# Side-chain swaps in a nanobody against a cupin type-2 domain-containing protein

Target, a cupin type-2 domain-containing protein: MKQSLHEIPSTPLQAGEGASMQMLISSQTAPHFAMRKFVIKKEGFMPFHTNTVEHEQYVLKGKARVRMGDESFIAQKDDILFIPAGVAHSYHVIGDEDYEFLCLVPNQEDTIAMVKTGGQGCGC

Starting nanobody, numbered sequentially along the chain: QLQLVESGGGLVQAGGSMRLSCAASGTISNLVAGWHRQAPGKQRELVAKIFGDYTKPDDSVKGRFTISRDNTKNTVYLQMNSLKVEDTAVYYCAALEFYGDEWDYWGQGTQVTVSS

A model of the two together, with the target as the first chain:
Amino acid sequence: MKQSLHEIPSTPLQAGEGASMQMLISSQTAPHFAMRKFVIKKEGFMPFHTNTVEHEQYVLKGKARVRMGDESFIAQKDDILFIPAGVAHSYHVIGDEDYEFLCLVPNQEDTIAMVKTGGQGCGC
Amino acid sequence: QLQLVESGGGLVQAGGSMRLSCAASGTISNLVAGWHRQAPGKQRELVAKIFGDYTKPDDSVKGRFTISRDNTKNTVYLQMNSLKVEDTAVYYCAALEFYGDEWDYWGQGTQVTVSS
Repeated sequence: MKQSLHEIPSTPLQAGEGASMQMLISSQTAPHFAMRKFVIKKEGFMPFHTNTVEHEQYVLKGKARVRMGDESFIAQKDDILFIPAGVAHSYHVIGDEDYEFLCLVPNQEDTIAMVKTGGQGCGC
Repeated sequence: QLQLVESGGGLVQAGGSMRLSCAASGTISNLVAGWHRQAPGKQRELVAKIFGDYTKPDDSVKGRFTISRDNTKNTVYLQMNSLKVEDTAVYYCAALEFYGDEWDYWGQGTQVTVSS
């Protein structure tokens, strides 16, 4: 199966500001893991939350301040992130570009929980 | 199936206040929750949303309406102050999954009528 990115609809997300997702390879095609692409607009964010599945990420474009557990760092193009299951994380876009990344997750049930600290615009 | 039931609507004079409640049949703390409204002859529009500690009112009601929730009661609230006649509408509670693309869960709606 081959698809071009332009053929895949982008889904705006209500959790955060300026975030959207494209489901590139879903559990309907692949048995073990899904591939998703996220875009967070300049000045946007995704709130601090946990997932019950791990995430493997590759940053395609832009820069974001990422909080992961008790640590904070800047992620940028060609960085690779691993977020263990249950570890809280958030993204706040910095600089003058949108933040774009690939995100691979296992095809398991994923329970998402919001964590206090979201939406305040802090550089944590 | 998660069920949402609104209450607290009714008749109020312009400049008044009203609080809407949305009781959920199950856990709502993991969902994005929101209030929508539909005035006669208009399309349904998002009024305010909440996820985690983050709240976002629509610009048209910013400073007048506040969304909040009580996770121990699985209840979402909309506090409406300084009400105007143009706020007259049926108000709907809604929710969706974190990665969801559409509001999947809807209440039946509660009428709010603002009279001069």

Every structure and binding outcome described here comes from computational prediction rather than measurement.

## Around target Gln14 and Ala15

With the starting nanobody as the reference, what does Val32Thr+Lys49Thr do?

Prediction: The mutant is computed to be strongly unfavorable. In the reference, Val32 in CDR1 rests against target Gln14 and Ala15, while Lys49 in CDR2 hydrogen-bonds to the side chain and backbone of that glutamine. The mutant cannot be placed reliably on the target, and neither swap can be blamed individually.

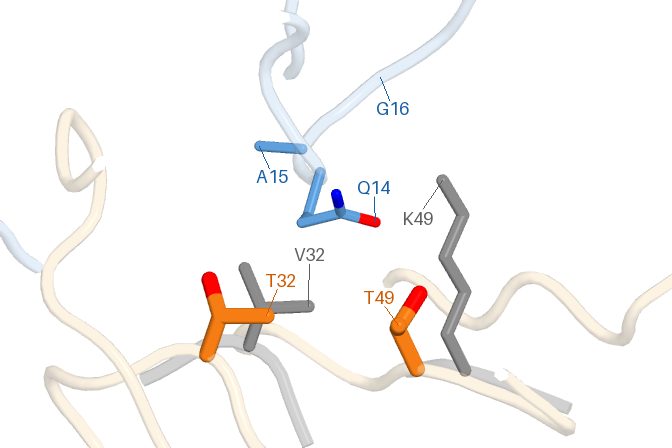
Val32Thr+Lys49Thr, with old side chains in gray, new ones in orange, and target Gln14, Ala15 and Gly16 in blue. Dashes in these pictures mark polar contacts in a single prediction; a bond that most other predictions lack is treated as absent in the text.

How does Val32Asn fare on its own?

Prediction: This swap is also computed to be highly unfavorable. No dependable binding geometry emerges. A polar amide plausibly makes a poor replacement for valine's methyl groups against target Ala15.

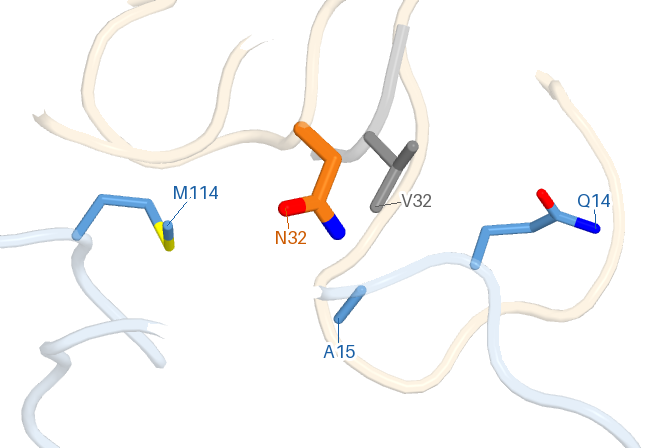
Val32Asn beside target Gln14, Ala15 and Met114.

What follows from Phe98His+Trp103Lys in CDR3?

Prediction: Together they are computed to be very unfavorable. Binder Phe98 normally sits among target Ala15, Met46, His49, Ile112 and Met114, and binder Trp103 lies against target Gln14. The mutant's placement is uncertain. A more polar ring may suit that largely hydrophobic pocket badly, though the lysine could also be responsible.

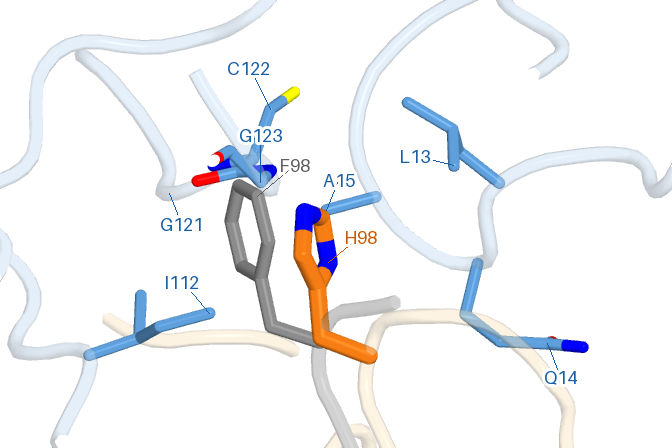
Phe98His with target residues including Leu13, Gln14, Ala15 and Ile112.

## The rim and the target's Ile112 to Thr117 stretch

Does lengthening a CDR2 acid through Asp53Glu matter?

Prediction: The swap is computed to be neutral. Glutamate keeps the contact with target Lys116 and adds hydrogen bonds to target Thr117. Meanwhile, binder Asn30 meets target Ala113 but loses its hydrogen bond to the target's Ile112 backbone. The new bonds bring no net benefit, and the reference stands.

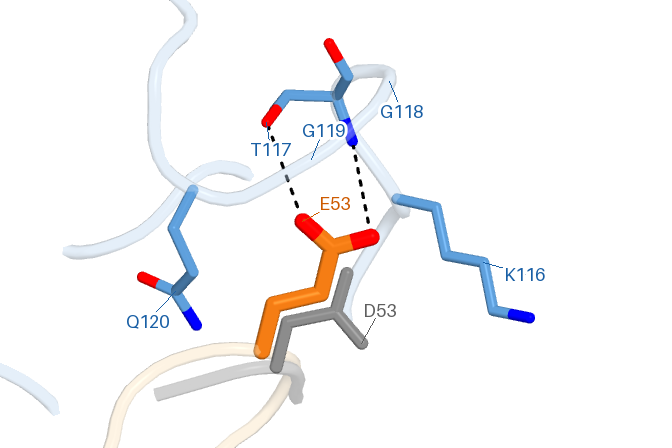
Asp53Glu near target Lys116, Thr117 and Gly118.

What happens with Asn30Thr in CDR1?

Prediction: The computed outcome is about unchanged. Threonine only grazes target Ile112, giving up asparagine's hydrogen bond, and binder Tyr99 loses contact with target Met21. That bond appears dispensable. The reference keeps Asn30.

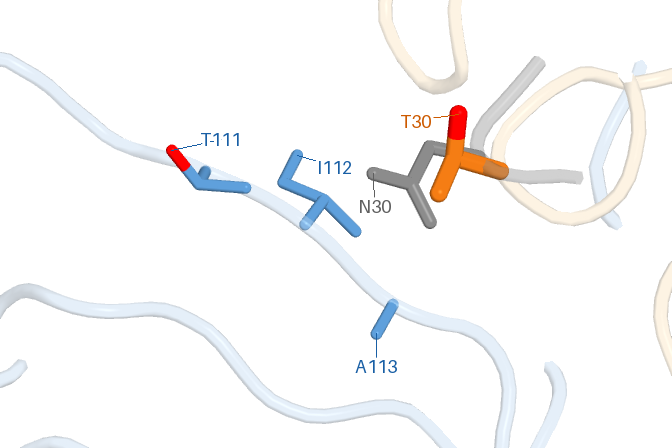
Asn30Thr alongside target Thr111, Ile112 and Ala113.

What is the effect of removing a CDR3 charge with Asp104Ser?

Prediction: This mutant is computed to be neutral and is not retained. Neither side chain touches the target consistently, which may explain the indifference, although binder Phe98 gains a contact with target Pro47.

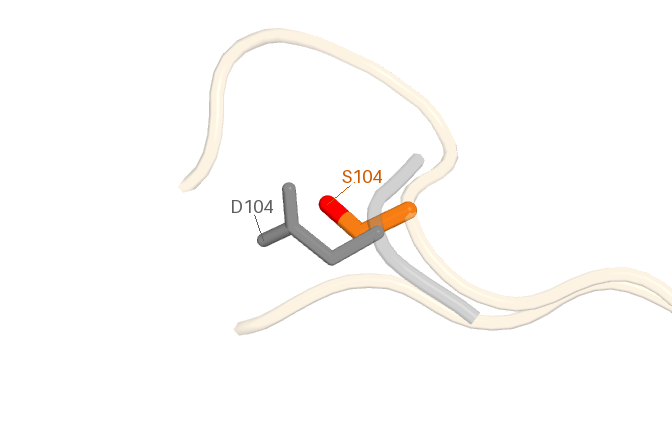
Asp104Ser, with no target residue close enough to be drawn.

And introducing a charge with Asn30Asp?

Prediction: Again the computed effect is negligible, so the reference stays. Aspartate leaves target Ile112, touching target Ala113 and hydrogen-bonding to the target's Met114 backbone instead. Binder Tyr99 again parts from target Met21. Position 30 seems to accept several small polar residues.

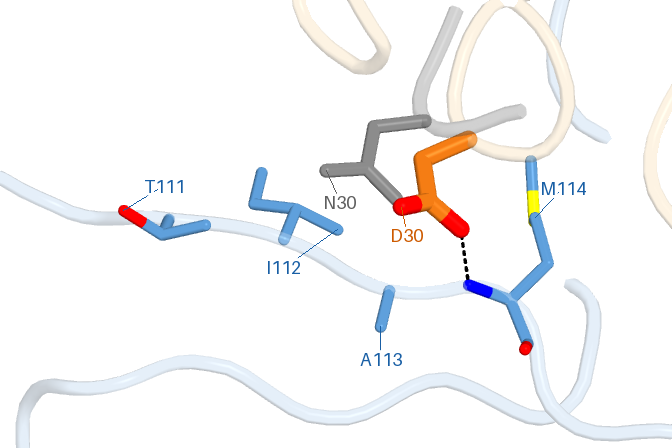
Asn30Asp next to target Ile112, Ala113 and Met114.

## The target loop from Gln14 to Glu17

How does Val32Gln compare with the reference?

Prediction: It is computed to be strongly unfavorable. Valine's fit against target Gln14 and Ala15 gives way to a complex too uncertain to interpret. Taken with asparagine, this suggests that the site tolerates added polarity or bulk poorly.

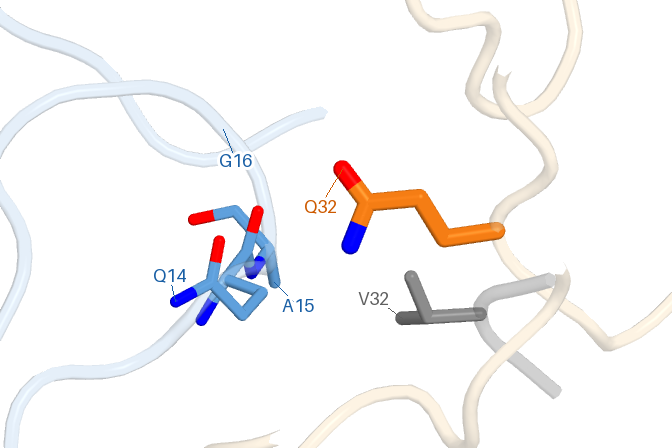
Val32Gln beside target Gln14, Ala15 and Gly16.

What does shortening a CDR3 side chain with Leu96Val do?

Prediction: The swap is computed to be strongly favorable, and this mutant becomes the reference. Like leucine, valine touches target Gln14. Binder Gly100 now forms a backbone-to-backbone hydrogen bond with that glutamine, binder Tyr99 hydrogen-bonds to target Asn51, and binder Phe98 reaches target Pro47. Binder Asn30 loses its bond to target Ile112, and binder Asp101 leaves target Thr11. The smaller side chain probably lets CDR3 settle more snugly.

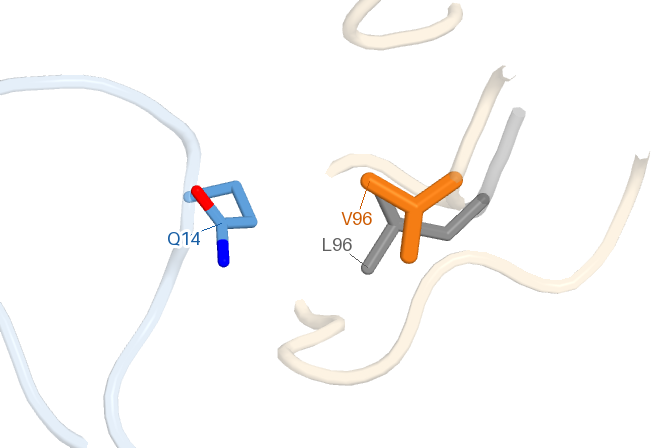
Leu96Val next to target Gln14.

On this background, how does Phe51Leu+Lys56Arg in CDR2 fare?

Prediction: Computed to be favorable, the pair joins the reference. Leucine keeps phenylalanine's contacts with target Ala15, Pro47 and Met114 while releasing Gly16 and Phe45. Arginine preserves the salt bridge to target Glu17 and also lies against that residue.

Among other shifts, binder Lys49 trades its bond to the target's Gln14 side chain for one to the Gly16 backbone and a salt bridge with Glu17. Binder Asn30 also regains its bond to target Ile112. Better charge pairing may contribute, but the two swaps cannot be separated.

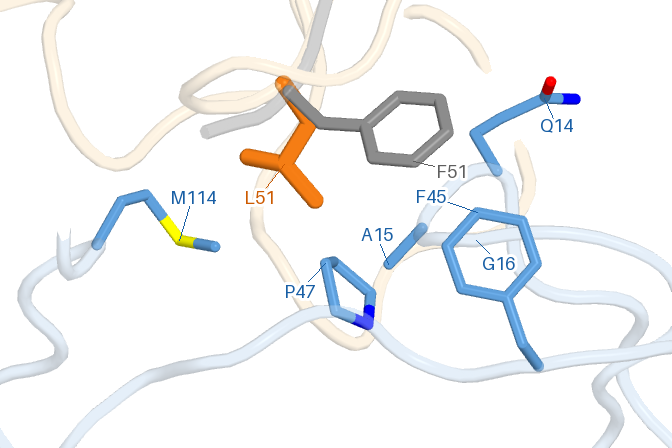
Phe51Leu among target Ala15, Gly16, Phe45, Pro47 and Met114.

## The surfaces facing target Met114 and Gln14

What comes of Ser29Phe+Trp103His?

Prediction: The combination is computed to be unfavorable. In CDR1, serine only brushes target Met114, whereas phenylalanine rests against both Met114 and Lys116. Binder Asn30 moves its hydrogen bond from the backbone of target Ile112 to that of Met114, and histidine retains tryptophan's contact with target Gln14. These contacts do not clearly explain the setback.

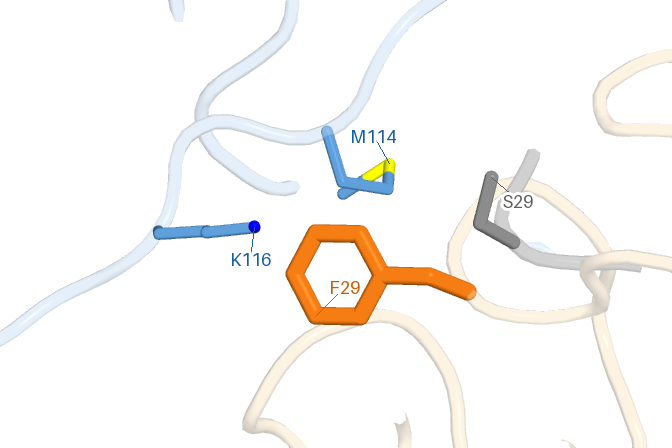
Ser29Phe near target Met114 and Lys116.

How does the interface respond to Leu51Ile+Val96Thr?

Prediction: This mutant, too, is computed to be unfavorable. Isoleucine holds on to target Pro47 and Met114 but loses Ala15. Threonine still touches target Gln14, yet binder Gly100 loses its backbone bond there, and binder Asp101 loses the contact it has with target Pro12 in the reference. Altered branching at 51, added polarity at 96, or both could be responsible.

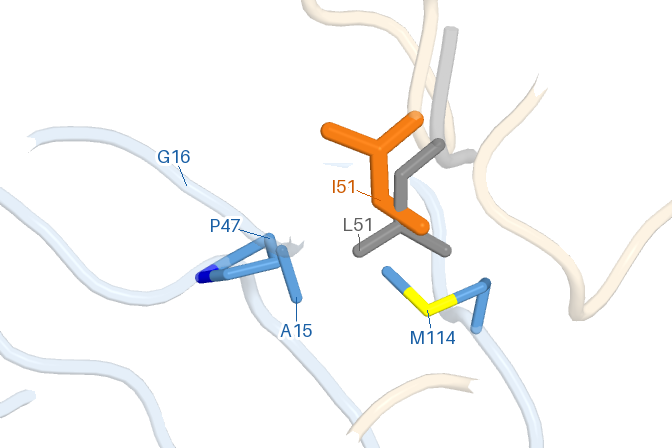
Leu51Ile with target Ala15, Gly16, Pro47 and Met114.

## The CDR3 and CDR2 loops

What does Asp101Ser change in CDR3?

Prediction: The swap is computed to be favorable and is carried into the reference. Aspartate simply leans on target Pro12. Serine hydrogen-bonds to that proline's backbone, while its own backbone bonds to target Gln14. A hydroxyl can donate a hydrogen bond to a carbonyl where a carboxylate cannot, which likely explains the gain.

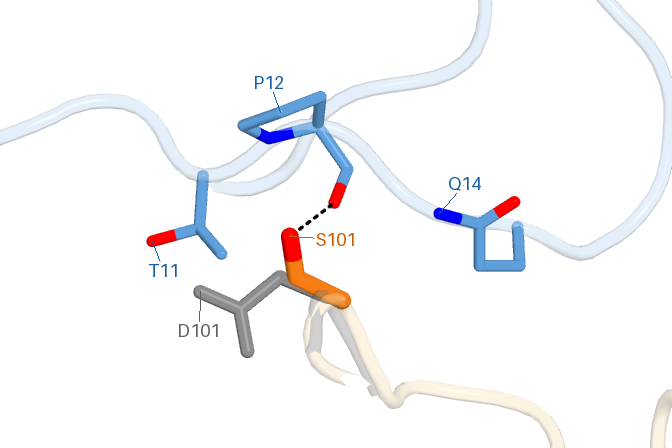
Asp101Ser beside target Thr11, Pro12 and Gln14.

What if Gly52Met adds a side chain to CDR2?

Prediction: The result is computed to be highly unfavorable. Glycine scarcely reaches target Met114, while methionine contacts both Met114 and Lys116, and binder Phe98 picks up target Pro47. Those gains do not explain the outcome. The turn may need glycine's small size or backbone freedom.

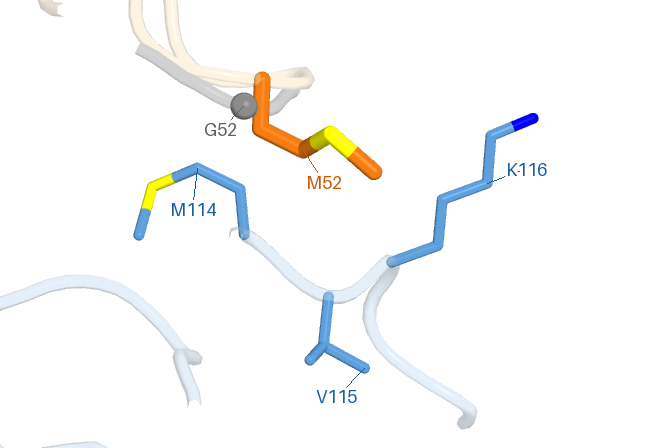
Gly52Met near target Met114, Val115 and Lys116.

Does the smaller ring of Trp103Phe make a difference?

Prediction: It is computed to be neutral, and the reference keeps tryptophan. Either ring lies against target Gln14, so tryptophan's extra size appears unnecessary.

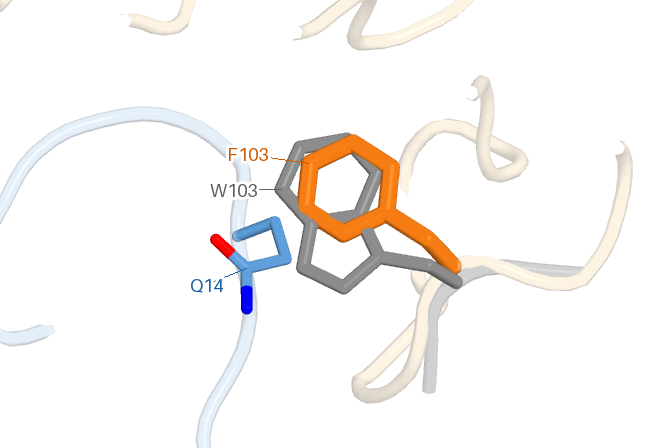
Trp103Phe against target Gln14.

How does Phe98Thr fare?

Prediction: This swap is computed to be strongly unfavorable. Threonine retains target Ile112 but loses Ala15, Met46, His49 and Met114. Binder Tyr99 leaves target Phe38 to touch Met46 and hydrogen-bond to His49, apparently without making up for the missing ring.

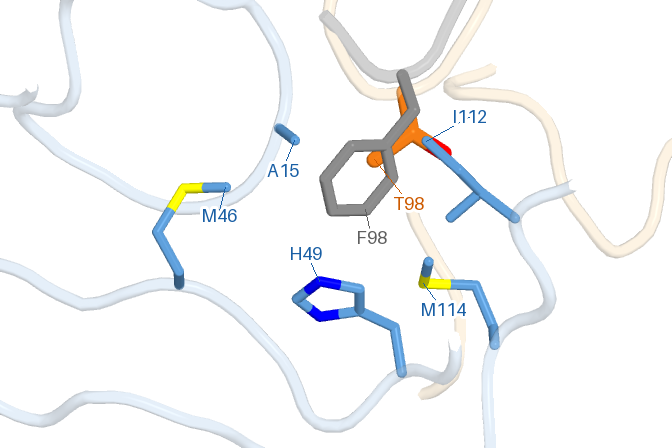
Phe98Thr among target Ala15, Met46, His49, Ile112 and Met114.

## The whole interface

The best design carries Phe51Leu+Lys56Arg+Leu96Val+Asp101Ser and is computed to be far more favorable than the starting nanobody.

Its sequence is: QLQLVESGGGLVQAGGSMRLSCAASGTISNLVAGWHRQAPGKQRELVAKILGDYTRPDDSVKGRFTISRDNTKNTVYLQMNSLKVEDTAVYYCAAVEFYGSEWDYWGQGTQVTVSS

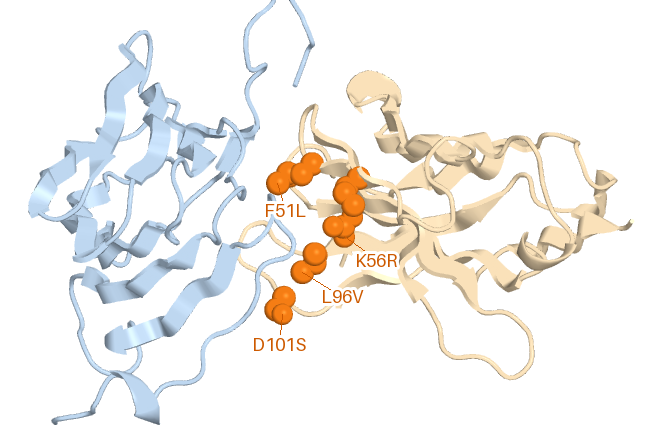
The final complex, with the target in pale blue, the binder in pale orange and the side chains that differ from the start as orange spheres.

The predictions favor a binder that grips the target's Pro12 to Glu17 loop and fills the neighboring hydrophobic pocket. Along the loop, they favor compact valines at binder positions 32 and 96, tryptophan or phenylalanine at 103, and hydrogen bonds from Ser101 and the Gly100 backbone. Basic binder residues Lys49 and Arg56 pair with target Glu17.

Binder Phe98 fills the pocket, flanked by Tyr99, which bonds to target Asn51, and by nonpolar Leu51, whose swap is favored only as tested, alongside Arg56. Binder positions 30, 53 and 104 tolerate the polar alternatives tried.

The predictions argue against amides at binder position 32, a small polar residue at 98 and a bulky replacement for Gly52. Extra contacts toward target Lys116 and Thr117 bring no computed advantage in any mutant that makes them.